Minibinder designs against a Polynucleobacter winged helix protein

The starting design was a 77-residue, three-helix minibinder set against a mostly helical face of a winged helix DNA-binding domain-containing protein from Polynucleobacter. Its third helix supplied most contacts, with the other two helices touching on either side. All structures and effects of sequence changes were inferred computationally, and none was measured.

Target sequence: MGNTYLRFFRLMSAINNPAFPTLDDTSRKILEVVSAEAYLSNRYLTVKQLIEMNALGSKANLHSRLLGLVESGYIKLVPQSDARYKDIIPTAKTKKYFDTLSKAIKKSLEA

Starting binder: MSMAERYEEKLKEIIRELKKKYPPELVEKVESLFSLFLSQVRERKESGKSESEIAYFAARYLMAFILFVEILVEENQ

Modelled complex:
């Protein structure tokens, strides 16, 4: 008897507590949101939109972590035609990060 | 359209695609998780959570939802 809700909540718990702590929590939250927009919604968040997401952290901390992710090669900042706005574009490194995480979570949930 | 509304639409799209290929009992499990998503978004709105809190919740839910659908599909071989 699989309890669908309990199995799903176990999966969500594993995502919240990853076995691969290579990034700080704020950087991981940024990558999650940026990747959901780019890969799952076919849109890019702008830097302004991201740093105004107060649920993820303060504007100063979000901006600092965003620049760290650029330096580490996880994202690129690409100006729109209106150069006041920059798109946040995840790189192949980000995709590999989430693919690796997904595989590990699936393995951890196998009985 | 808000981020959470776009993620809701993506959840619906995944369900539509599953209905084309997979049996009703698998689809029913996934539909129950979609109903749970709607309920939890509504609860957060009613408790005064910000748009960014709801958007982040929805992004995480969609990521978990996609991974869970993959697991269910693999089990249904």

Each design was compared with the parent sequence, the best found up to then. Residues belong to the binder unless assigned to the target.

The first design combined Met63→Lys and Glu74→Asp. Met63 had rested against target Glu32 and Phe98, while Glu74 formed a salt bridge with target Lys106. The predicted binding verdict was much worse. No reliable pose emerged, perhaps because a charge sat poorly beside the aromatic ring or the shorter acid fell short of its partner.

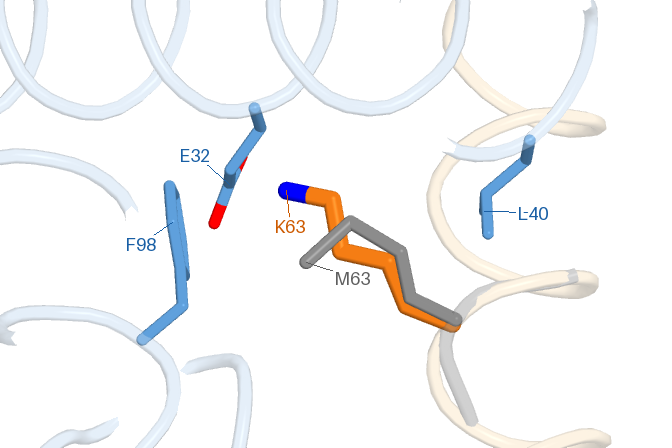
Met63→Lys overlaid on the parent pose near target Glu32, Leu40 and Phe98, with the old side chain gray, the new one orange and target residues blue. Here and below, any dashes link polar atoms that lie close in one sampled model; the discussion ignores those that don't recur across predictions.

Next came Lys29→Val and Leu36→Asp. Lys29 had grazed target Thr4, and Leu36 had covered target Tyr5 and Phe9. The pair appeared detrimental to predicted binding. Val29 settled against Thr4, but Asp36 only brushed Tyr5, suggesting that a small acid was poor cover for the aromatic patch.

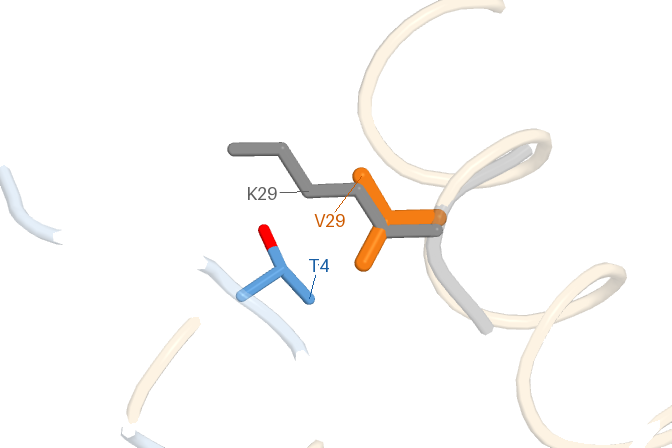
Lys29→Val beside target Thr4.

Lys29→Glu and Glu70→Lys reversed charges near target Thr4 and at a salt bridge to target Lys106, respectively. This variant probably bound worse, according to the prediction. Glu29 hydrogen-bonded to Thr4, but Lys70 found no lasting partner and Leu33 left target Tyr5. Facing lysine with lysine was a plausible cost.

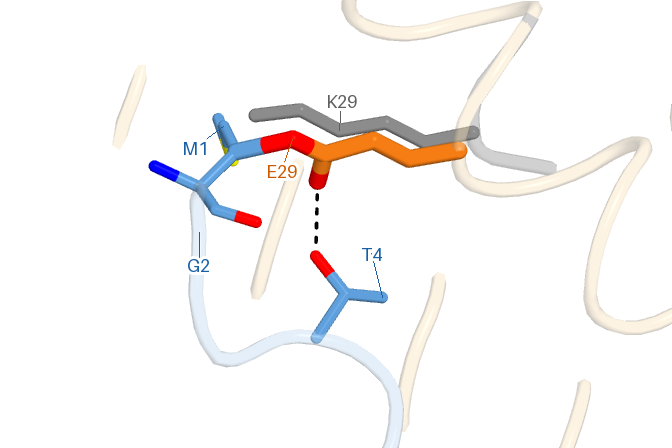
Lys29→Glu with target Met1, Gly2 and Thr4.

Arg6→Tyr and Tyr7→Arg altered the first helix. Arg6 had paired with target Glu37 and leaned on target Arg43, despite their like charges. Tyr7 had touched target Ala36 and hydrogen-bonded to Glu37. Predicted binding worsened sharply. No dependable pose remained, so moving the arginine along the helix apparently failed to preserve its role.

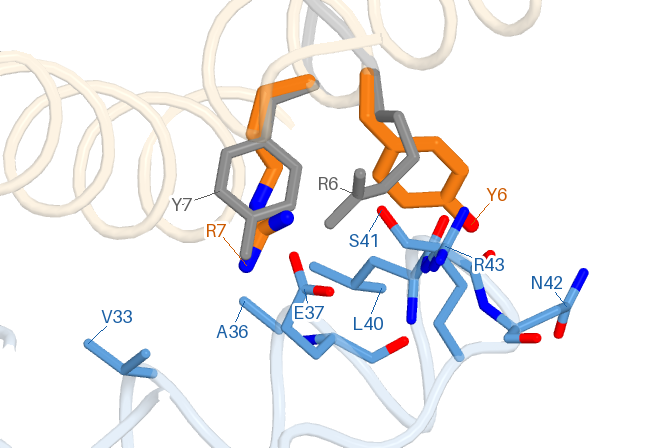
Arg6→Tyr and Tyr7→Arg overlaid on the parent pose near target Ala36, Glu37 and Arg43.

Another design carried Lys29→Leu, Leu33→Phe and Phe68→Gln. Lys29 had skimmed target Thr4, Leu33 had met target Thr4, Tyr5 and Phe8, and Phe68 had nestled among target Thr4, Arg7, Phe8 and Leu11. The edits appeared highly detrimental to modelled binding. Leu29 touched Thr4, Phe33 kept its predecessor's partners, and Gln68 hydrogen-bonded to Arg7 and the Thr4 backbone. Those bonds may have been poor compensation for removing a ring from a largely hydrophobic site.

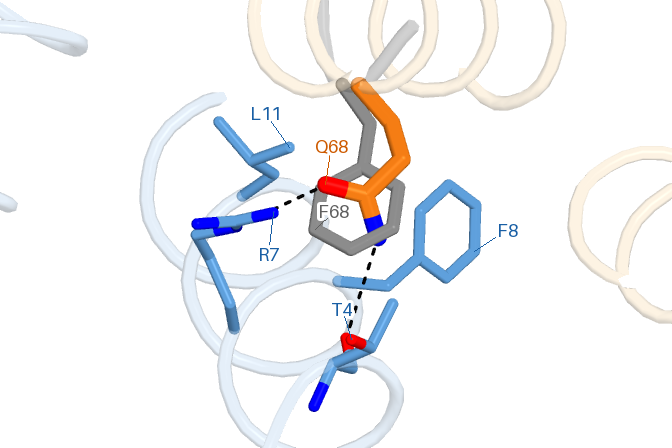
Phe68→Gln among target Thr4, Arg7, Phe8 and Leu11.

Tyr7→Pro and Tyr56→Ser removed the ring beside target Ala36 and Glu37, and another that lay against target Lys29, Val33 and Leu56 while hydrogen-bonding to target Glu32. The variant was predicted to bind far worse. The pose shifted, neither new residue held a contact, and Met3 lost its partners. Proline may have distorted the helix, while serine offered little to fill the tyrosine's space.

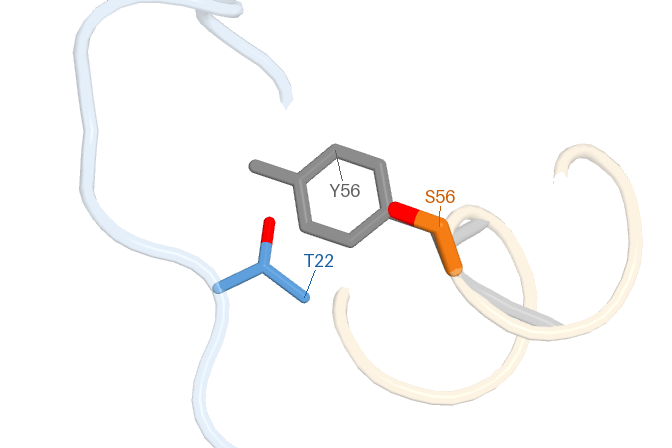
Tyr56→Ser near target Thr22, with the parent binder overlaid on the new pose.

Tyr7→Phe removed the hydroxyl near target Glu37, and the accompanying Leu62→Thr replaced a side chain touching target Leu40. The computed verdict was a steep decline in binding. With no trustworthy pose the cause stayed unclear, although threonine's polarity and branching can both be awkward in a packed helix.

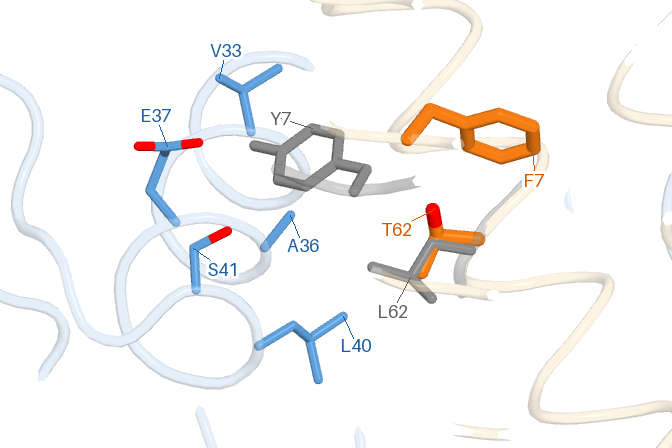
Tyr7→Phe and Leu62→Thr overlaid on the parent pose near target Ala36, Glu37 and Leu40.

Glu53→Tyr and Glu75→Gln replaced acids that had touched target Ala55 and formed a salt bridge with target Arg7, respectively. They appeared unfavorable for predicted binding. Tyr53 stayed against that alanine and Ser32 gained a hydrogen bond to target Tyr5. Gln75 still hydrogen-bonded to Arg7, but losing the charge attraction may have mattered.

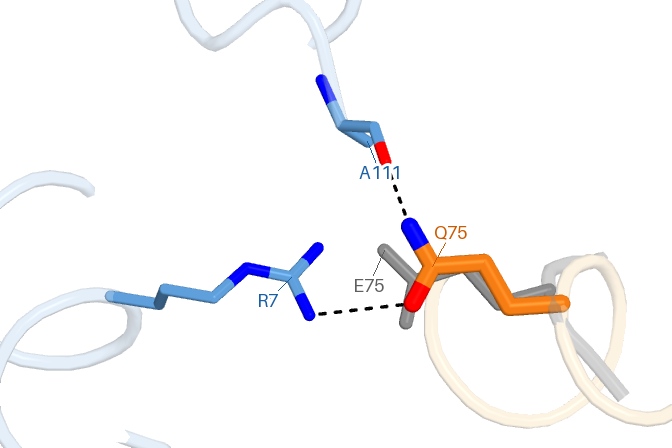
Glu75→Gln with target Arg7 and Ala111.

Leu36→Tyr and Leu67→Val changed leucines lying against target Tyr5 and Phe9, and against target Leu11, Ser102, Ile105 and Lys106, respectively. The variant was expected to bind less well. Tyr36 hydrogen-bonded to Tyr5 but left Phe9, and Val67 no longer reached Ser102 or Ile105. Both sites seemed better fitted by leucine.

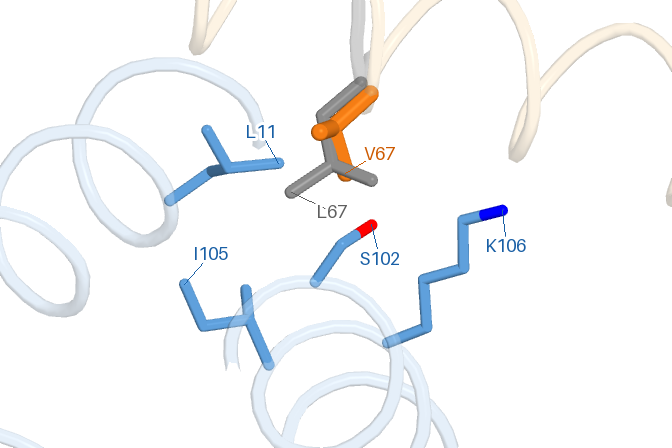
Leu67→Val among target Leu11, Ser102, Ile105 and Lys106.

Arg6→Asp and Met63→Ile replaced a salt-bridge partner of target Glu37 and the side chain beside target Glu32 and Phe98. Binding, as modelled, worsened greatly. No credible pose was found. Aspartate could have repelled Glu37, and branched isoleucine may have lacked methionine's reach.

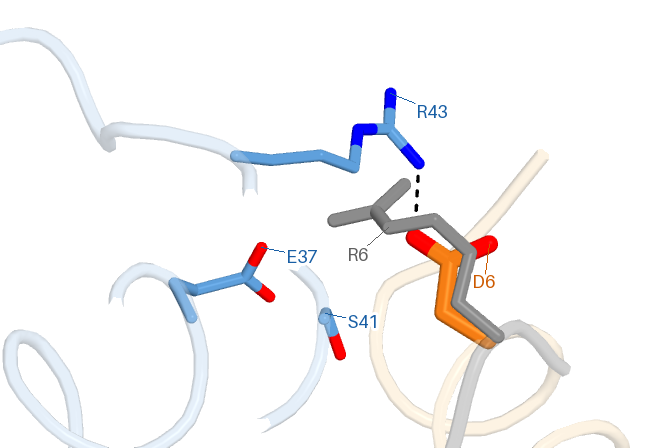
Arg6→Asp near target Glu37, Ser41 and Arg43.

Lys29→Gln was paired with Arg60→Lys. Lys29 had only glanced off target Thr4, while Arg60 had hydrogen-bonded to target Asn16 and formed a salt bridge with target Glu32. The pair appeared beneficial to predicted binding and gave the new parent sequence. Gln29 both rested on Thr4 and hydrogen-bonded to it. Lys60 retained the arginine's bonds and lay against Glu32, though it neared target Arg28 and Tyr61 left target Met12. Adding a polar contact while keeping the salt bridge may explain the gain.

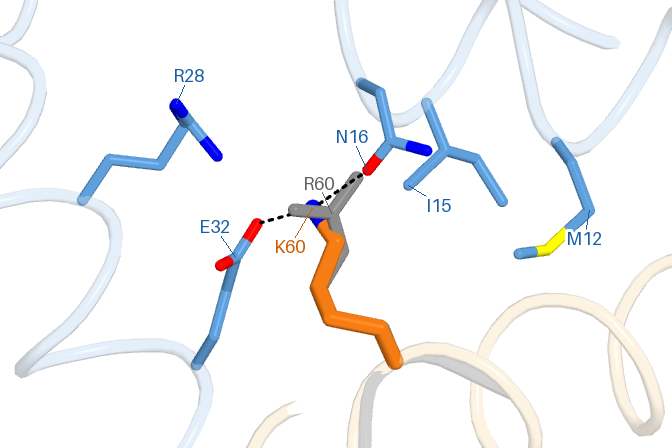
Arg60→Lys near target Asn16, Arg28 and Glu32.

On this parent sequence, Ala55→Gly and Ile71→Met changed residues that grazed target Met53 and touched target Lys106, respectively. The variant probably bound worse, by prediction. Met71 reached further, adding target Leu11 and Leu109, while Gly55 made no stable contact. Glycine's tendency to loosen helices may have outweighed the extra packing.

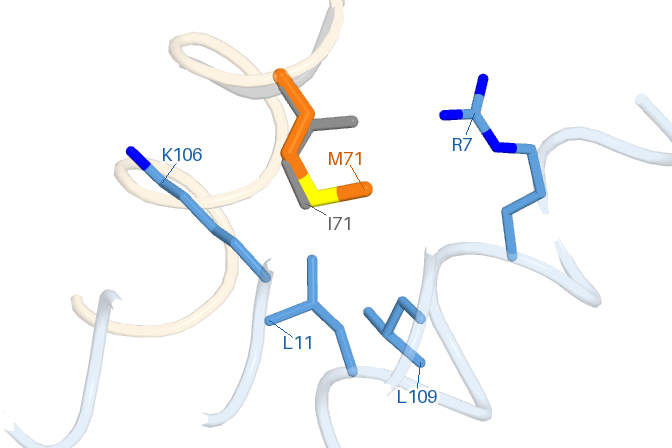
Ile71→Met among target Leu11, Lys106 and Leu109.

Glu28→Leu and Glu70→Trp replaced an acid with no regular target partner and the acid paired with target Lys106. The verdict on predicted binding was a decline. Leu28 remained out of contact, and Trp70 lay against Lys106 without balancing its charge, again suggesting that an acid suited position 70.

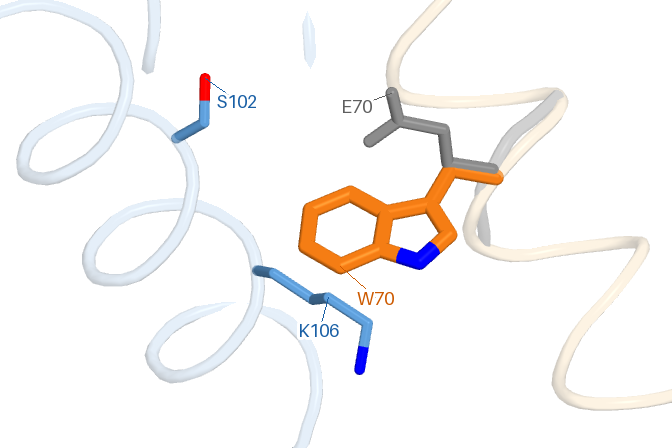
Glu70→Trp with target Ser102 and Lys106.

Gln29→Leu and Glu53→Asp changed the hydrogen-bond partner of target Thr4 and a residue resting on target Ala55. The edits appeared to hurt modelled binding. Leu29 touched Thr4 but could not bond to it, Leu33 lost Thr4, and Asp53 scarcely reached the alanine. These losses seemingly outweighed a new hydrogen bond from Arg6 to target Ser41.

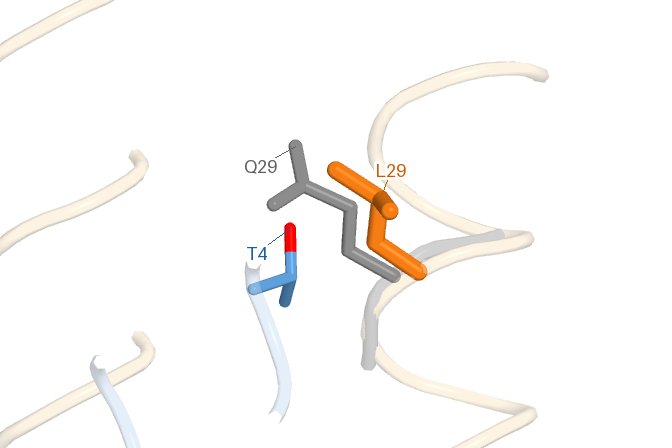
Gln29→Leu beside target Thr4.

Tyr7→Val and Ile71→Phe altered the contacts with target Ala36 and Glu37 and with target Lys106, respectively. The variant was computed to bind much worse. No reliable pose survived. Valine may have been too short or phenylalanine too bulky, but the two could not be separated.

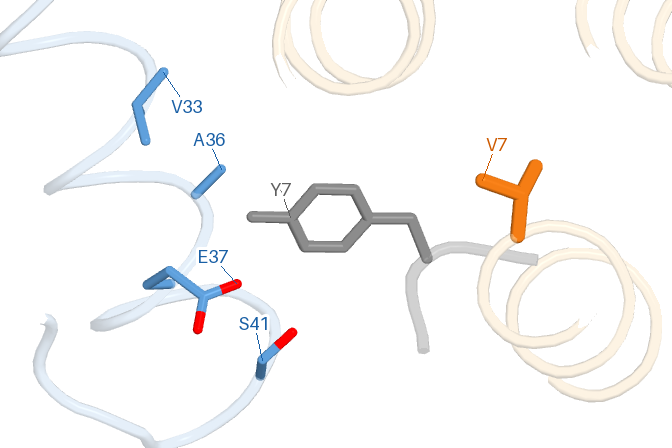
Tyr7→Val overlaid on the parent pose near target Val33, Ala36 and Glu37.

Phe68→Tyr and Leu72→His changed the ring among target Thr4, Arg7, Phe8 and Leu11, and a leucine just brushing Arg7. Predicted binding worsened. Tyr68 lost Arg7, His72 hydrogen-bonded to it, and Gln29 lost its bond to Thr4, though Lys60 and Leu67 gained target Ile15. The added hydroxyl may have disturbed the fit, but these mixed changes gave no clear explanation.

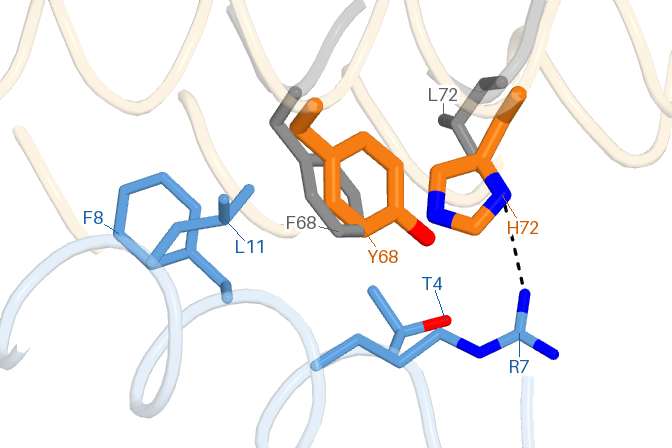
Phe68→Tyr and Leu72→His near target Thr4, Arg7, Phe8 and Leu11.

Lys10→Trp and Ala55→Arg enlarged residues that had lightly touched target Leu40 and Met53, respectively. They appeared strongly detrimental to predicted binding. Each now pressed against its neighbor, but Met3 lost Met53, Arg6 lost target Arg43, and Tyr7 lost its bond to target Glu37. The added bulk probably crowded the first helix.

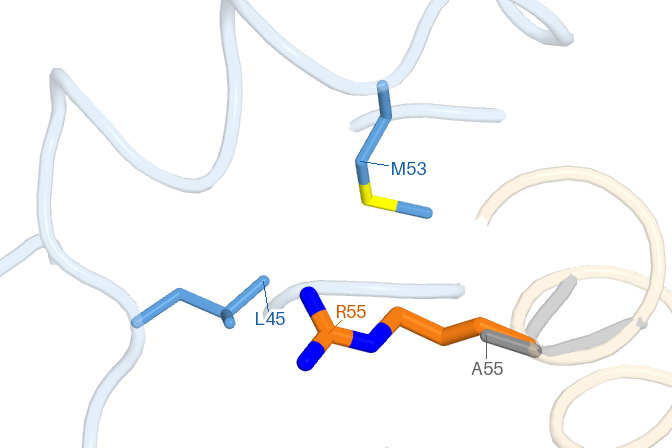
Ala55→Arg near target Leu45 and Met53.

Leu62→Ala and Ile71→Met changed the residues against target Leu40 and Lys106, respectively. This variant was predicted to bind better and became the parent sequence. Met71 added target Leu109. Ala62 only skimmed Leu40, but Tyr7 now reached it and Met63 met target Ala36, while Glu53 and Leu67 lost target Ala55 and Ile105, respectively. Alanine may have let its neighbors settle closer. Since Ile71→Met had fared worse alongside Ala55→Gly, the accompanying edit evidently mattered.

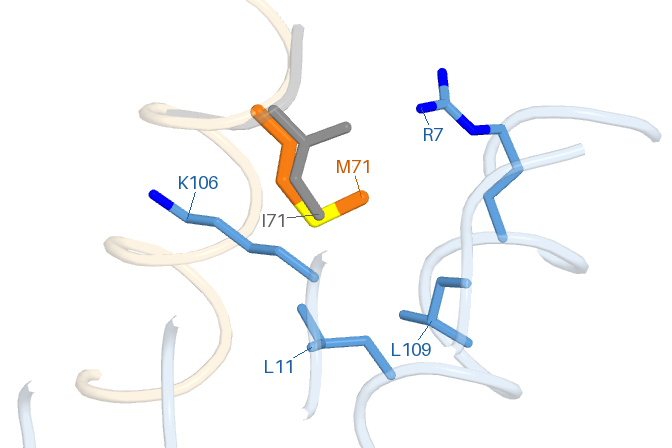
Ile71→Met with target Arg7, Leu11, Lys106 and Leu109.

Tyr7→Met, Ser52→Asp and Ala59→Val were then combined. Tyr7 had touched target Ala36 and Leu40 and hydrogen-bonded to target Glu37. Ser52 had met target Met53 and bonded to the backbone of target Asn54 and Ala55, and Ala59 had grazed Ala36. The predicted binding verdict improved, and all three edits were kept. Met7 retained only Ala36, Asp52 preserved the backbone bonds and lay against target Ala55, and Val59 met target Glu32 and Ala36. Met3 also gained target Val33. Flexible methionine and the larger valine may have shared the space well, making the tyrosine's hydrogen bond dispensable here.

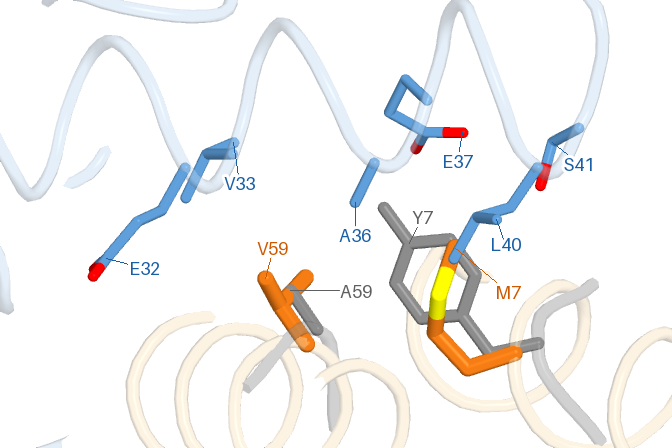
Tyr7→Met and Ala59→Val near target Glu32, Ala36, Glu37 and Leu40.

This design was the best overall, with a confidently modelled interface and far better predicted binding than the start. It carried Tyr7→Met, Lys29→Gln, Ser52→Asp, Ala59→Val, Arg60→Lys, Leu62→Ala and Ile71→Met.

Final binder: MSMAERMEEKLKEIIRELKKKYPPELVEQVESLFSLFLSQVRERKESGKSEDEIAYFAVKYAMAFILFVEMLVEENQ

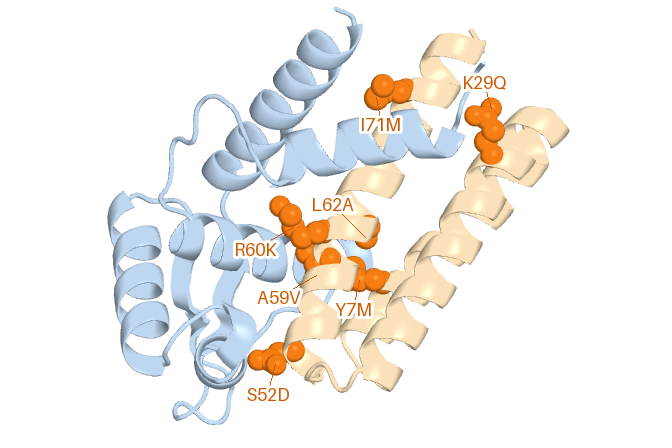
The final complex, with the target pale blue, the binder pale orange and side chains differing from the start as orange spheres.

No edit was tested alone, so the lessons for single positions remained inferences. The predictions favored hydrophobic cover for the target's first helix, from Leu33, Leu36, Leu67 and Phe68, with Met71 reaching target Leu109. They favored Tyr56 against target Val33, Met63 against target Phe98, and Met7 with Val59 around target Ala36, alongside a small residue at 62. Around this packing they favored complementary charges: Arg6 for target Glu37, Lys60 for target Glu32, Glu70 and Glu74 for target Lys106, and Glu75 for target Arg7. Gln29 suited target Thr4, and Asp52 suited the backbone at target Asn54 and Ala55. The predictions argued against removing salt bridges, putting polar groups at 36, 63 or 68, shortening 56 or 67, adding bulk at 10 and 55 together, and placing proline or glycine within the helices.